Lecture notes: designing a minibinder against a VRR-NUC domain protein

Trp122 is the landmark of this site. It is a large aromatic side chain at the end of a target helix, with Trp115 on the same helix and Phe124 just beyond it in a loop. Next to this aromatic corner, target strands present Val50, Ile85, Phe87 and Val95, a greasy strip with Glu48 at its edge. On another side, Lys62, Arg65 and Arg73 make a positively charged patch. The target is a VRR-NUC domain-containing protein from Sphingomonadales, and the binder is a 67-residue minibinder. Every structure and every binding outcome below was computed by a model; none was measured.

Target sequence: MAAPWFMQEARKRTAGKRRSGSGKRADGMAERPVQRGAIRLLAMHGVEAVHVPNGTHLAGDKLARIKQMAALRKDGLRPGFPDLILFNRKVQLQVGFLEVKREIGNDLSEDQEDWRDDLIAWGFPWAMIRLPEEAVAAIREWGWIR

Starting binder sequence: RRRRRTLSFTFIVGNKEVLELVASYFRQAARANGSGISISIRVERLDDDDDDDDDFFIVRIRLRRER

In silico complex, binder last:
């Protein structure tokens, strides 16, 4: 029971705030709900999304993680890596990347732009999303679905 | 300062089945993206001394342009 009223509040907030017209757009959808919604919608289209915890705070095994981070910083653990790696589970054999932002918020950081440019230059599709349905629009634009 | 000849993805996964999926897809994707790209995948098991079986895996995928 803990979740249903919780979701009703989110739905109410969207309806009331966006229609108020009394000025400021609300904060919009926060990043975590955008991410979770995107993962959900992508799964319905046969696309698996793996969340990359490269910036996540250490938990429990600080020593082991610190050693691994130190070993990895030379070549691969650059800041700004996209939040989600997408895998088309159908027979298309494709990988793509999504940066997830809250609906209303900052643009890409320079580190995120650098990763975008590198990924695109290597032939990987990349997109930024601010709403869950934009994930579906992205894979449609990439030709993964109709 | 520009055109990298090598692109490395490094991340941690805690699920063995996701690990196999990631490795398989990146190998296939690099193949599909062009004949000038080779791929190297290294997986290192993060062996902590917890009693739990939940090991983490560090995945390093390195793409290299041969041209």
């Amino acid at each position: 029971m803990a979740a249903p009223w919780f979701m009703q509040e989110a739905r109410k907030r969207t309806a009331g705030k966006r229609r108020s017209g009394s000025g400021k757009r609300a904060d919009g959808m926060a990043e975590r709900p955008v991410q979770r919604g995107a993962i959900r919608l992508l799964a319905m289209h046969g696309v698996e999304a793996v969340h990359v915890p490269n910036g996540t705070h250490l938990a429990g095994d600080k020593l082991a993680r610190i050693k691994q981070m130190a070993a990895l910083r030379k070549d691969g653990l650059r800041p700004g890596f996209p939040d989600l790696i997408l895998f088309n589970r159908k027979v298309q054999l494709q990988v793509g990347f999504l940066e997830v932002k809250r609906e209303i918020g900052n643009d890409l950081s320079e580190d995120q732009e650098d990763w975008r440019d590198d990924l695109i230059a290597w032939g990987f599709p990349w997109a930024m999303i601010r709403l869950p349905e934009e994930a579906v629009a992205a894979i449609r634009e990439w030709g993964w679905i109709r | 300062r520009r055109r990298r000849r090598t692109l490395s993805f490094t991340f941690i996964v805690g699920n063995k089945e996701v690990l196999e999926l990631v490795a398989s897809y990146f190998r296939q994707a690099a193949r599909a993206n062009g004949s000038g790209i080779s791929i190297s995948i290294r997986v290192e098991r993060l062996d902590d001394d917890d009693d739990d079986d939940d090991d983490f895996f560090i995945v390093r995928i390195r793409l290299r342009r041969e041209r």

In the starting model, the binder's first strand laid Leu7, Phe9 and Phe11 across the target's hydrophobic residues. Its helix, from about Val18 to Asn33, covered the strip around Phe87 and Val95. Each round below made one or more swaps in the reference, meaning the best design so far, and the result was compared with that reference.

The first round combined R4G and A29V, in the binder's leading loop and its helix. The pair was predicted to be tolerated, with affinity about level, so the starting design stayed the reference. Arg4 had formed a salt bridge with the target's Asp118 but also sat near the like-charged Arg78. Gly4 gave up both and kept only a slight contact with Trp122. Val29 still met the target's Val95, as Ala29 had. Losing an attraction and a repulsion together may have roughly cancelled out.

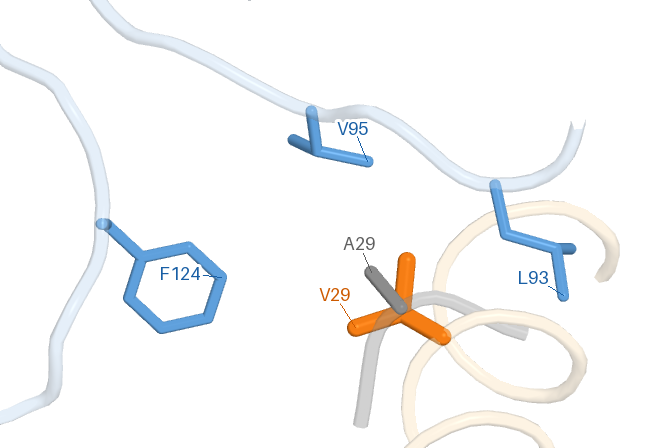
Close-up of A29V with the target's Leu93, Val95 and Phe124; the old side chain is gray, the new one orange and the target's residues blue. Dashes in these pictures mark polar contacts in a single prediction; the text counts only contacts that most of the models share.

The next round paired L7G with S8R, neighbors on the binder's first strand. The predicted effect was strongly negative, and the reference did not change. Leu7 had rested against the target's Trp115 and Trp122, while Ser8 had only a slight contact with Trp115. The model could not place the variant reliably, so there are no new contacts to compare. Glycine has no side chain to cover a tryptophan, which probably hurt, but the round does not separate that from the added charge at position 8.

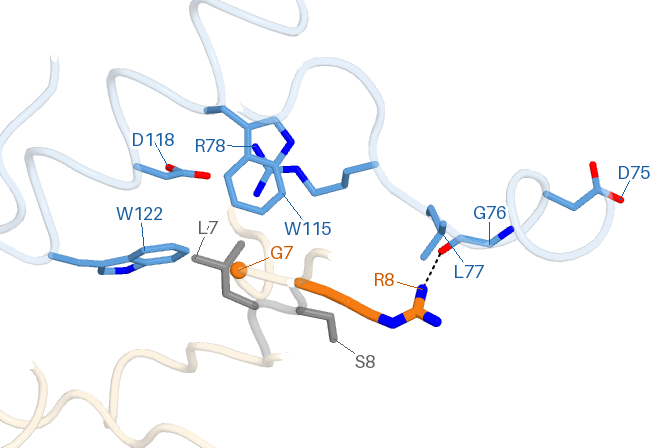
Close-up of L7G and S8R with the target's Asp75, Gly76, Leu77, Arg78, Trp115, Asp118 and Trp122.

Then came R4K + Y25R + N33R, one swap in the loop and two on the helix. Predicted affinity increased, and the triple variant became the reference. Lys4 kept the salt bridge with the target's Asp118. Tyr25 had touched Phe87, Asn88 and Arg89 and hydrogen-bonded to the backbone of Asn88; Arg25 kept Phe87 and formed a salt bridge with Glu48. The side chain at position 33 moved its hydrogen bond from the backbone of Trp122 to that of Gly123, and also reached Phe124. Arginine is much longer than asparagine, so the extra reach at position 33 may have helped, but the three swaps share the credit.

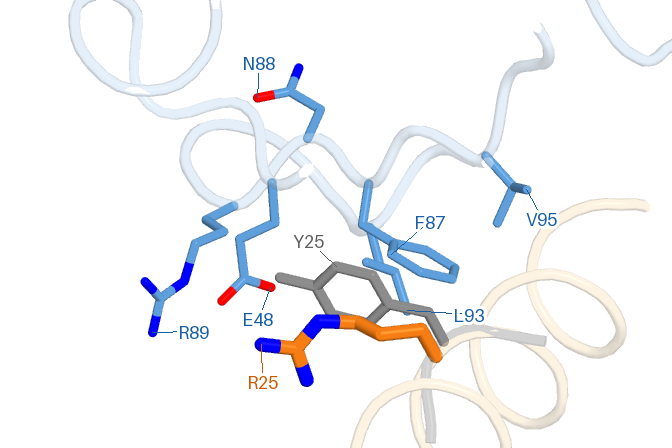
Close-up of Y25R with the target's Glu48, Phe87, Asn88, Arg89, Leu93 and Val95.

F11P was tried alone, in the middle of the first strand. It was predicted to be severely damaging, and the reference stood. Phe11 had been in contact with the target's Val52, Phe81 and Ile85. The variant had no dependable modeled position. Proline is smaller than phenylalanine and fits poorly inside a strand, so both the lost aromatic surface and a disturbed strand are likely causes.

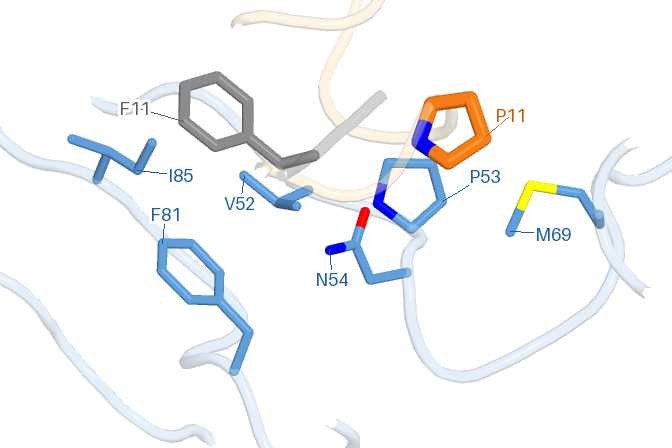
Close-up of F11P, the variant laid onto the earlier design's pose, with the target's Val52, Pro53, Asn54, Met69, Phe81 and Ile85.

The following round returned to the helix with R25E, a full reversal of charge. The swap was predicted to be tolerated, leaving affinity about where it was, and Arg25 stayed in the reference. The salt bridge to the target's Glu48 vanished, as expected when two acids face each other, yet Glu25 still lay against Phe87. The inference is that this salt bridge contributed little to the prediction.

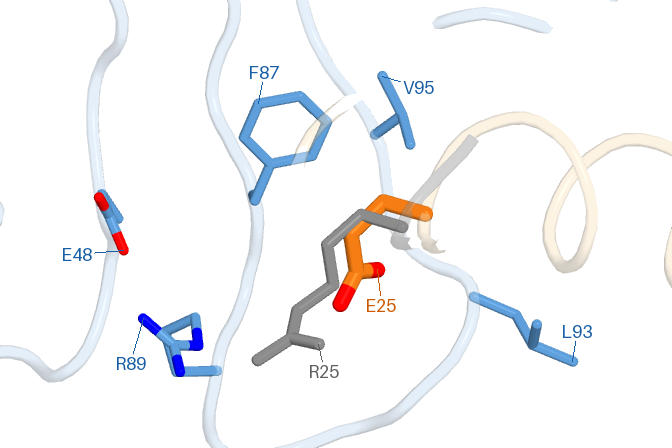
Close-up of R25E with the target's Glu48, Phe87, Arg89, Leu93 and Val95.

R5F put an aromatic ring in the binder's leading loop. Predicted affinity decreased sharply, and the swap was dropped. Arg5 had made only a slight contact with the target's Trp122, and the variant could not be placed with confidence. The contacts do not explain so large a loss.

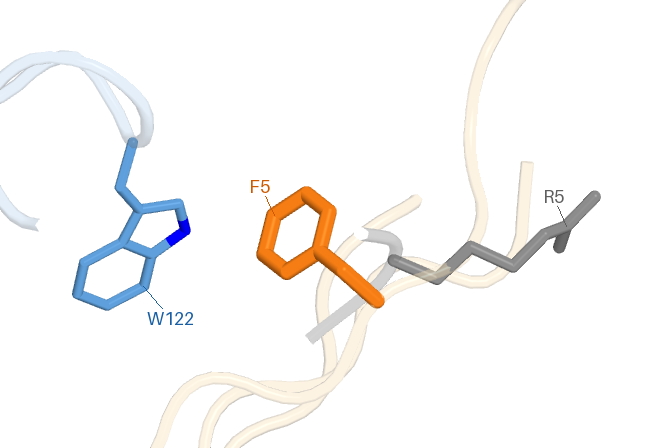
Close-up of R5F with the target's Trp122.

Another round joined V22P and R25K, both on the helix. Together they were predicted to be highly damaging, and neither was kept. Val22 had touched the target's Val50 and Phe87, and Arg25 had bridged to Glu48 beside the same Phe87. No trustworthy pose came back. Proline tends to break a helix when placed within it, which makes V22P the likelier culprit, though the round did not test the two apart.

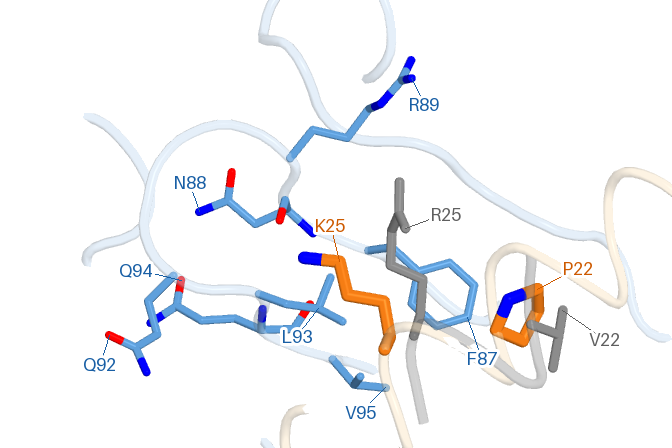
Close-up of V22P and R25K, the variant laid onto the earlier design's pose, with the target's Phe87, Asn88, Arg89, Gln92, Leu93, Gln94 and Val95.

F11L + F56Y changed one aromatic residue on the first strand and one on the third. The predicted effect was neutral, and the reference was left alone. Leu11 kept the target's Val52 and Phe81 but let go of Ile85. Tyr56 stayed against the target's Leu58 and Arg65, just as Phe56 had. Leucine is still greasy and fairly large, which may be why position 11 accepted it here.

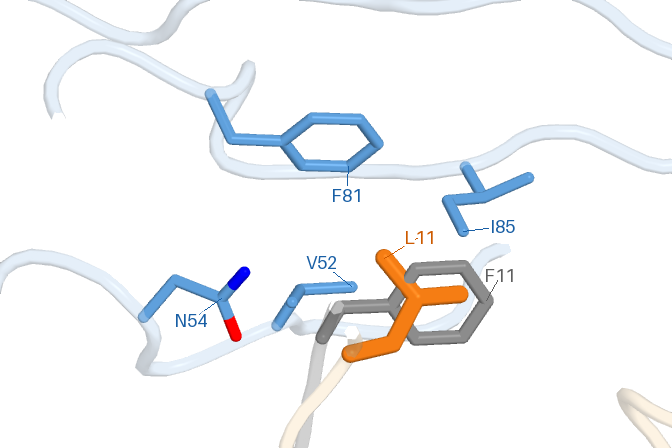
Close-up of F11L with the target's Val52, Asn54, Phe81 and Ile85.

L21M + I58L exchanged hydrophobic residues for others of similar size, one on the helix and one on the third strand. The pair was predicted to be advantageous and became the new reference. Position 21 shifted from the target's Glu48 to Phe87, and position 58 from Leu72 to Ala70 and Arg73. Leu7 also gained Asp118, and Phe9 gained Phe124. A greasy side chain suits Phe87 better than it suits an acid, which is a plausible part of the gain, but the credit belongs to the pair.

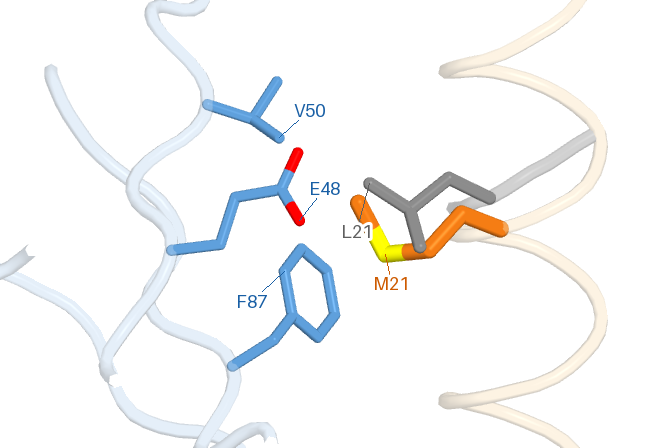
Close-up of L21M with the target's Glu48, Val50 and Phe87.

A32Q, near the end of the helix, was made alone. Its predicted effect was strongly negative, and Ala32 was retained. Both the old and new side chains touched the target's Leu93. The contacts that disappeared were elsewhere: Ile12 with Lys67, Phe56 with Lys62, and Leu58 with Ala70. Nothing at position 32 itself accounts for the size of the drop.

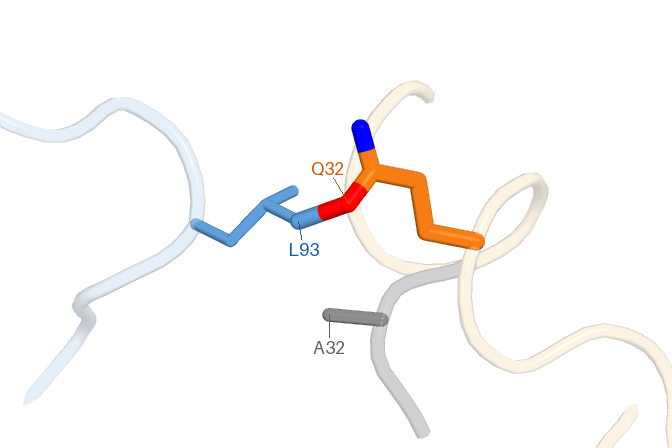
Close-up of A32Q with the target's Leu93.

T10P was combined with M21L, the latter restoring the original leucine. Predicted affinity decreased greatly, and the reference held. Thr10 had made a hydrogen bond through its backbone to the target's Asn54 and had touched Leu77; Pro10 lost both and met Gly76 instead. Leu21 went back from Phe87 to Glu48. Proline cannot pair along a strand as other residues do, so it may well have been the larger problem, but the two swaps were not separated.

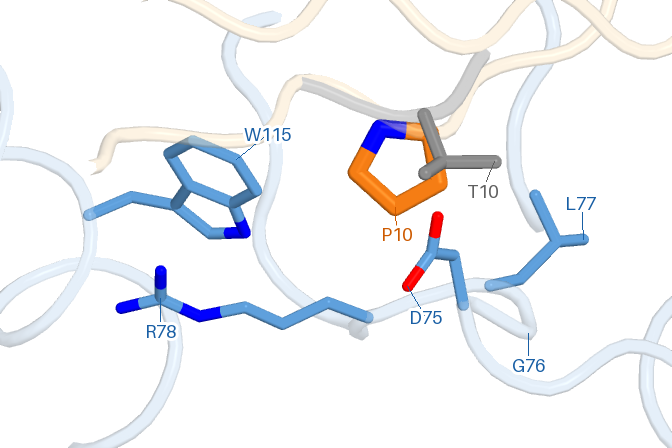
Close-up of T10P with the target's Asp75, Gly76, Leu77, Arg78 and Trp115.

S8T + A32Q placed a small change on the first strand beside a second test of glutamine at position 32. The combination was predicted to be damaging, by a clear margin, and was not carried forward. Thr8 made only slight contacts, with the target's Asp75 and Trp115. Gln32 had a weaker hold on Leu93 than Ala32 had. Arg25 lost its hydrogen bond to the backbone of Asn88, and Gln28 lost its own to Gln92. Those losses are consistent with the result, although neither swap can be blamed alone.

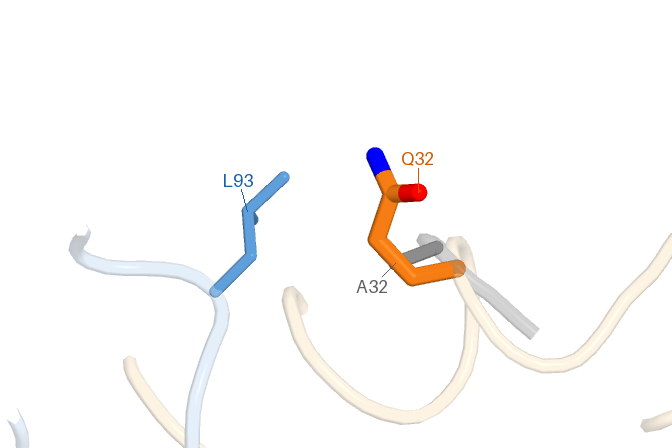
Close-up of A32Q with the target's Leu93.

K4A + A29Y removed a charge from the loop and added an aromatic ring to the helix. The predicted effect was positive, and the pair entered the reference. Lys4 had bridged to Asp118 while sitting near the like-charged Arg78. Ala4 instead formed a backbone-to-backbone hydrogen bond with the target's Ala121 and touched Trp122. Tyr29 kept Val95, added Phe124 and hydrogen-bonded to Trp122. A large aromatic side chain suits this aromatic corner, a likely contribution that the round could not isolate.

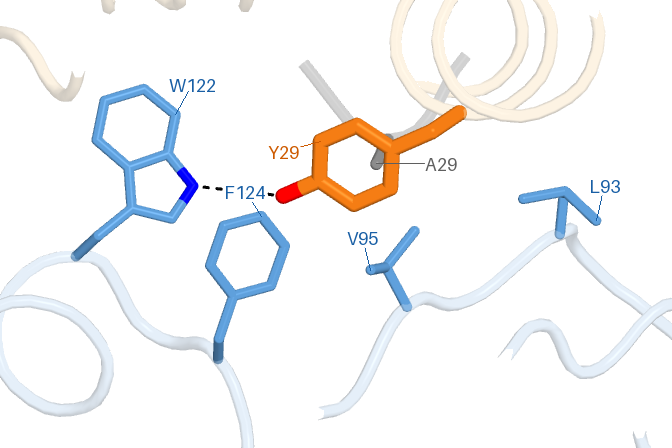
Close-up of A29Y with the target's Leu93, Val95, Trp122 and Phe124.

F9T replaced a phenylalanine on the first strand with a small polar residue. It was predicted to be advantageous, and Thr9 joined the reference. Phe9 had touched the target's Phe81, Phe97, Trp115, Leu119 and Phe124, whereas Thr9 kept only Phe81 and Trp115. Leu7 regained Asp118. The swap was made alone, so the gain is its own, but the contacts do not explain it; counted simply, they would have suggested the opposite.

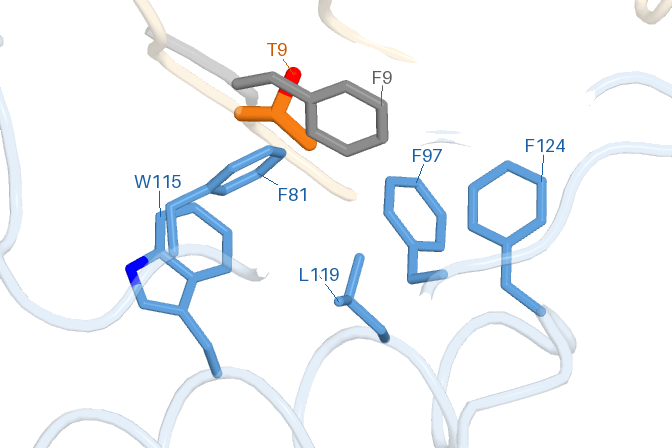
Close-up of F9T with the target's Phe81, Phe97, Trp115, Leu119 and Phe124.

Q28E gave the helix a new negative charge. The swap was predicted to be tolerated, with no real change in affinity, and Gln28 stayed. Glu28 held on to the target's Leu93 and formed a salt bridge with Arg89, while Asp48 of the binder lost its contact with Arg65. One attraction may simply have offset the other.

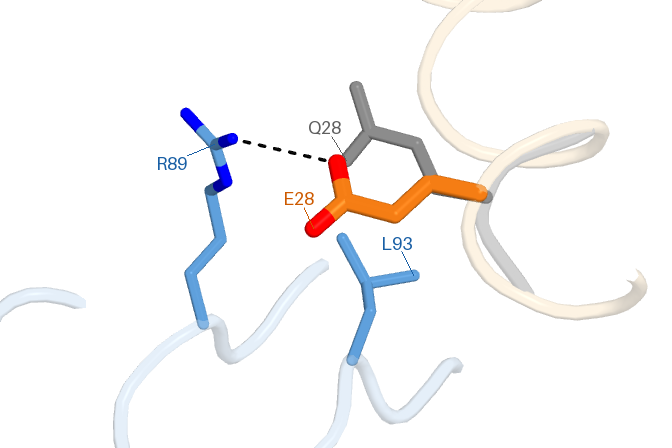
Close-up of Q28E with the target's Arg89 and Leu93.

A23S + Q28E + A32Q made three swaps along the helix. Predicted affinity stayed about level, so the reference was unchanged. Neither Ala23 nor Ser23 had a steady contact with the target. Glu28 touched Leu93, this time without the salt bridge to Arg89. Gln32 touched Gln92, hydrogen-bonded to it through its own backbone, and reached the backbone of Leu93 with its side chain. Those added bonds may have made glutamine more acceptable here than in the earlier rounds, but the background and the accompanying swaps also differed.

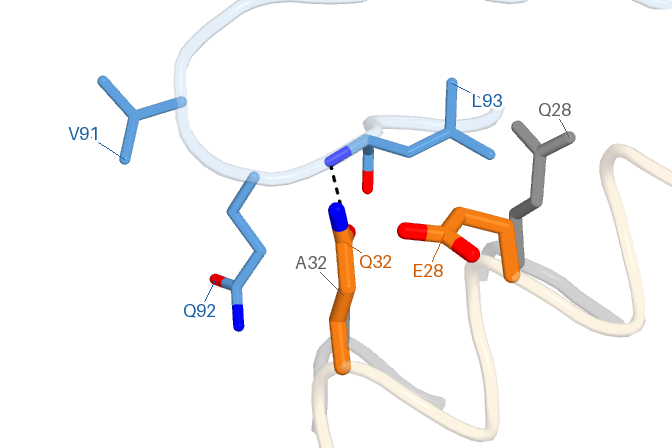
Close-up of Q28E and A32Q with the target's Val91, Gln92 and Leu93.

I12M + L58Y + R65F changed the first strand once and the third strand twice. The triple was predicted to be severely damaging and was rejected. Ile12 had hydrogen-bonded through its backbone to the target's Asn54 and touched Leu77. Leu58 had met Arg73 and Leu77. Arg65 had lain against Trp122, with its side chain hydrogen-bonded to that residue's backbone. The variant could not be positioned reliably. Phenylalanine cannot replace arginine's hydrogen bond, which may have cost something, but no single swap can be held responsible.

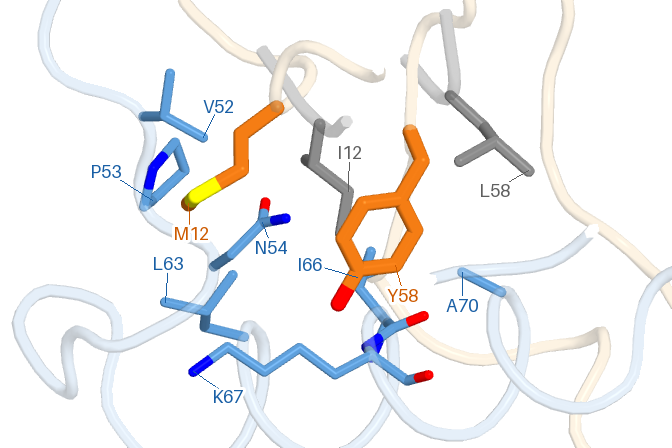
Close-up of I12M and L58Y, the variant laid onto the earlier design's pose, with the target's Val52, Pro53, Asn54, Leu63, Ile66, Lys67 and Ala70.

The best design was therefore the one that emerged from the F9T round. Relative to the start it carried R4A, F9T, L21M, Y25R, A29Y, N33R and I58L, and its predicted affinity was much higher than that of the starting design.

Final binder sequence: RRRARTLSTTFIVGNKEVLEMVASRFRQYARARGSGISISIRVERLDDDDDDDDDFFLVRIRLRRER

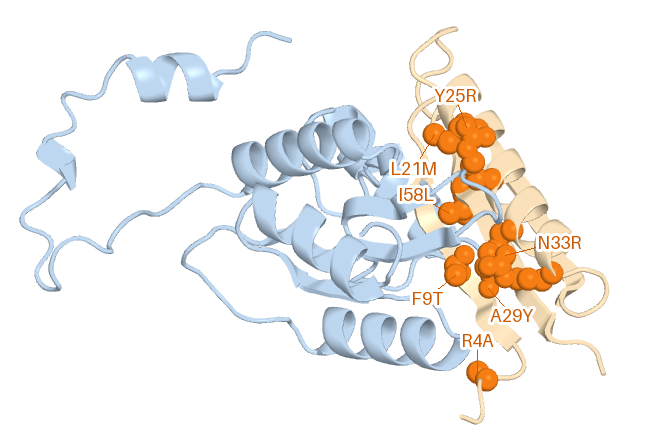
The whole final complex, with the target in pale blue, the binder in pale orange and the side chains that differ from the start as orange spheres.

What did the predictions favor for this target? At the aromatic corner, they favored a binder that kept Leu7 and Leu63 against Trp122 and Phe124, with Tyr29 alongside and Arg65 bonded to the backbone of Trp122. Position 4 worked best as a small alanine, and the salt bridge to Asp118 proved dispensable in that company. Position 5 was better left as arginine than made phenylalanine. More aromatic surface was not always better: at position 9, threonine beat phenylalanine.

Along the greasy strip, the predictions favored hydrophobic side chains at positions 11, 21, 22 and 26, facing Val50, Phe81, Ile85, Phe87 and Val95. Position 11 took leucine about as well as phenylalanine, at least alongside F56Y, but not proline. Position 21 did best as methionine, though it was never tested by itself. Charge at the helix positions nearby mattered less: arginine and glutamate came out level at position 25, as did glutamine and glutamate at position 28. Alanine was the safer choice at position 32, since glutamine was harmful in two settings and merely neutral in a third.

Around the positive patch, the final model set Glu44 against Arg73, Asp48 and Asp49 against Arg65, and Asp51 against Lys62. Acids make chemical sense there, but no round tested them. The clearest thing to avoid was proline within the binder's strands or helix. All three variants containing it fell far behind, although only F11P was tried alone.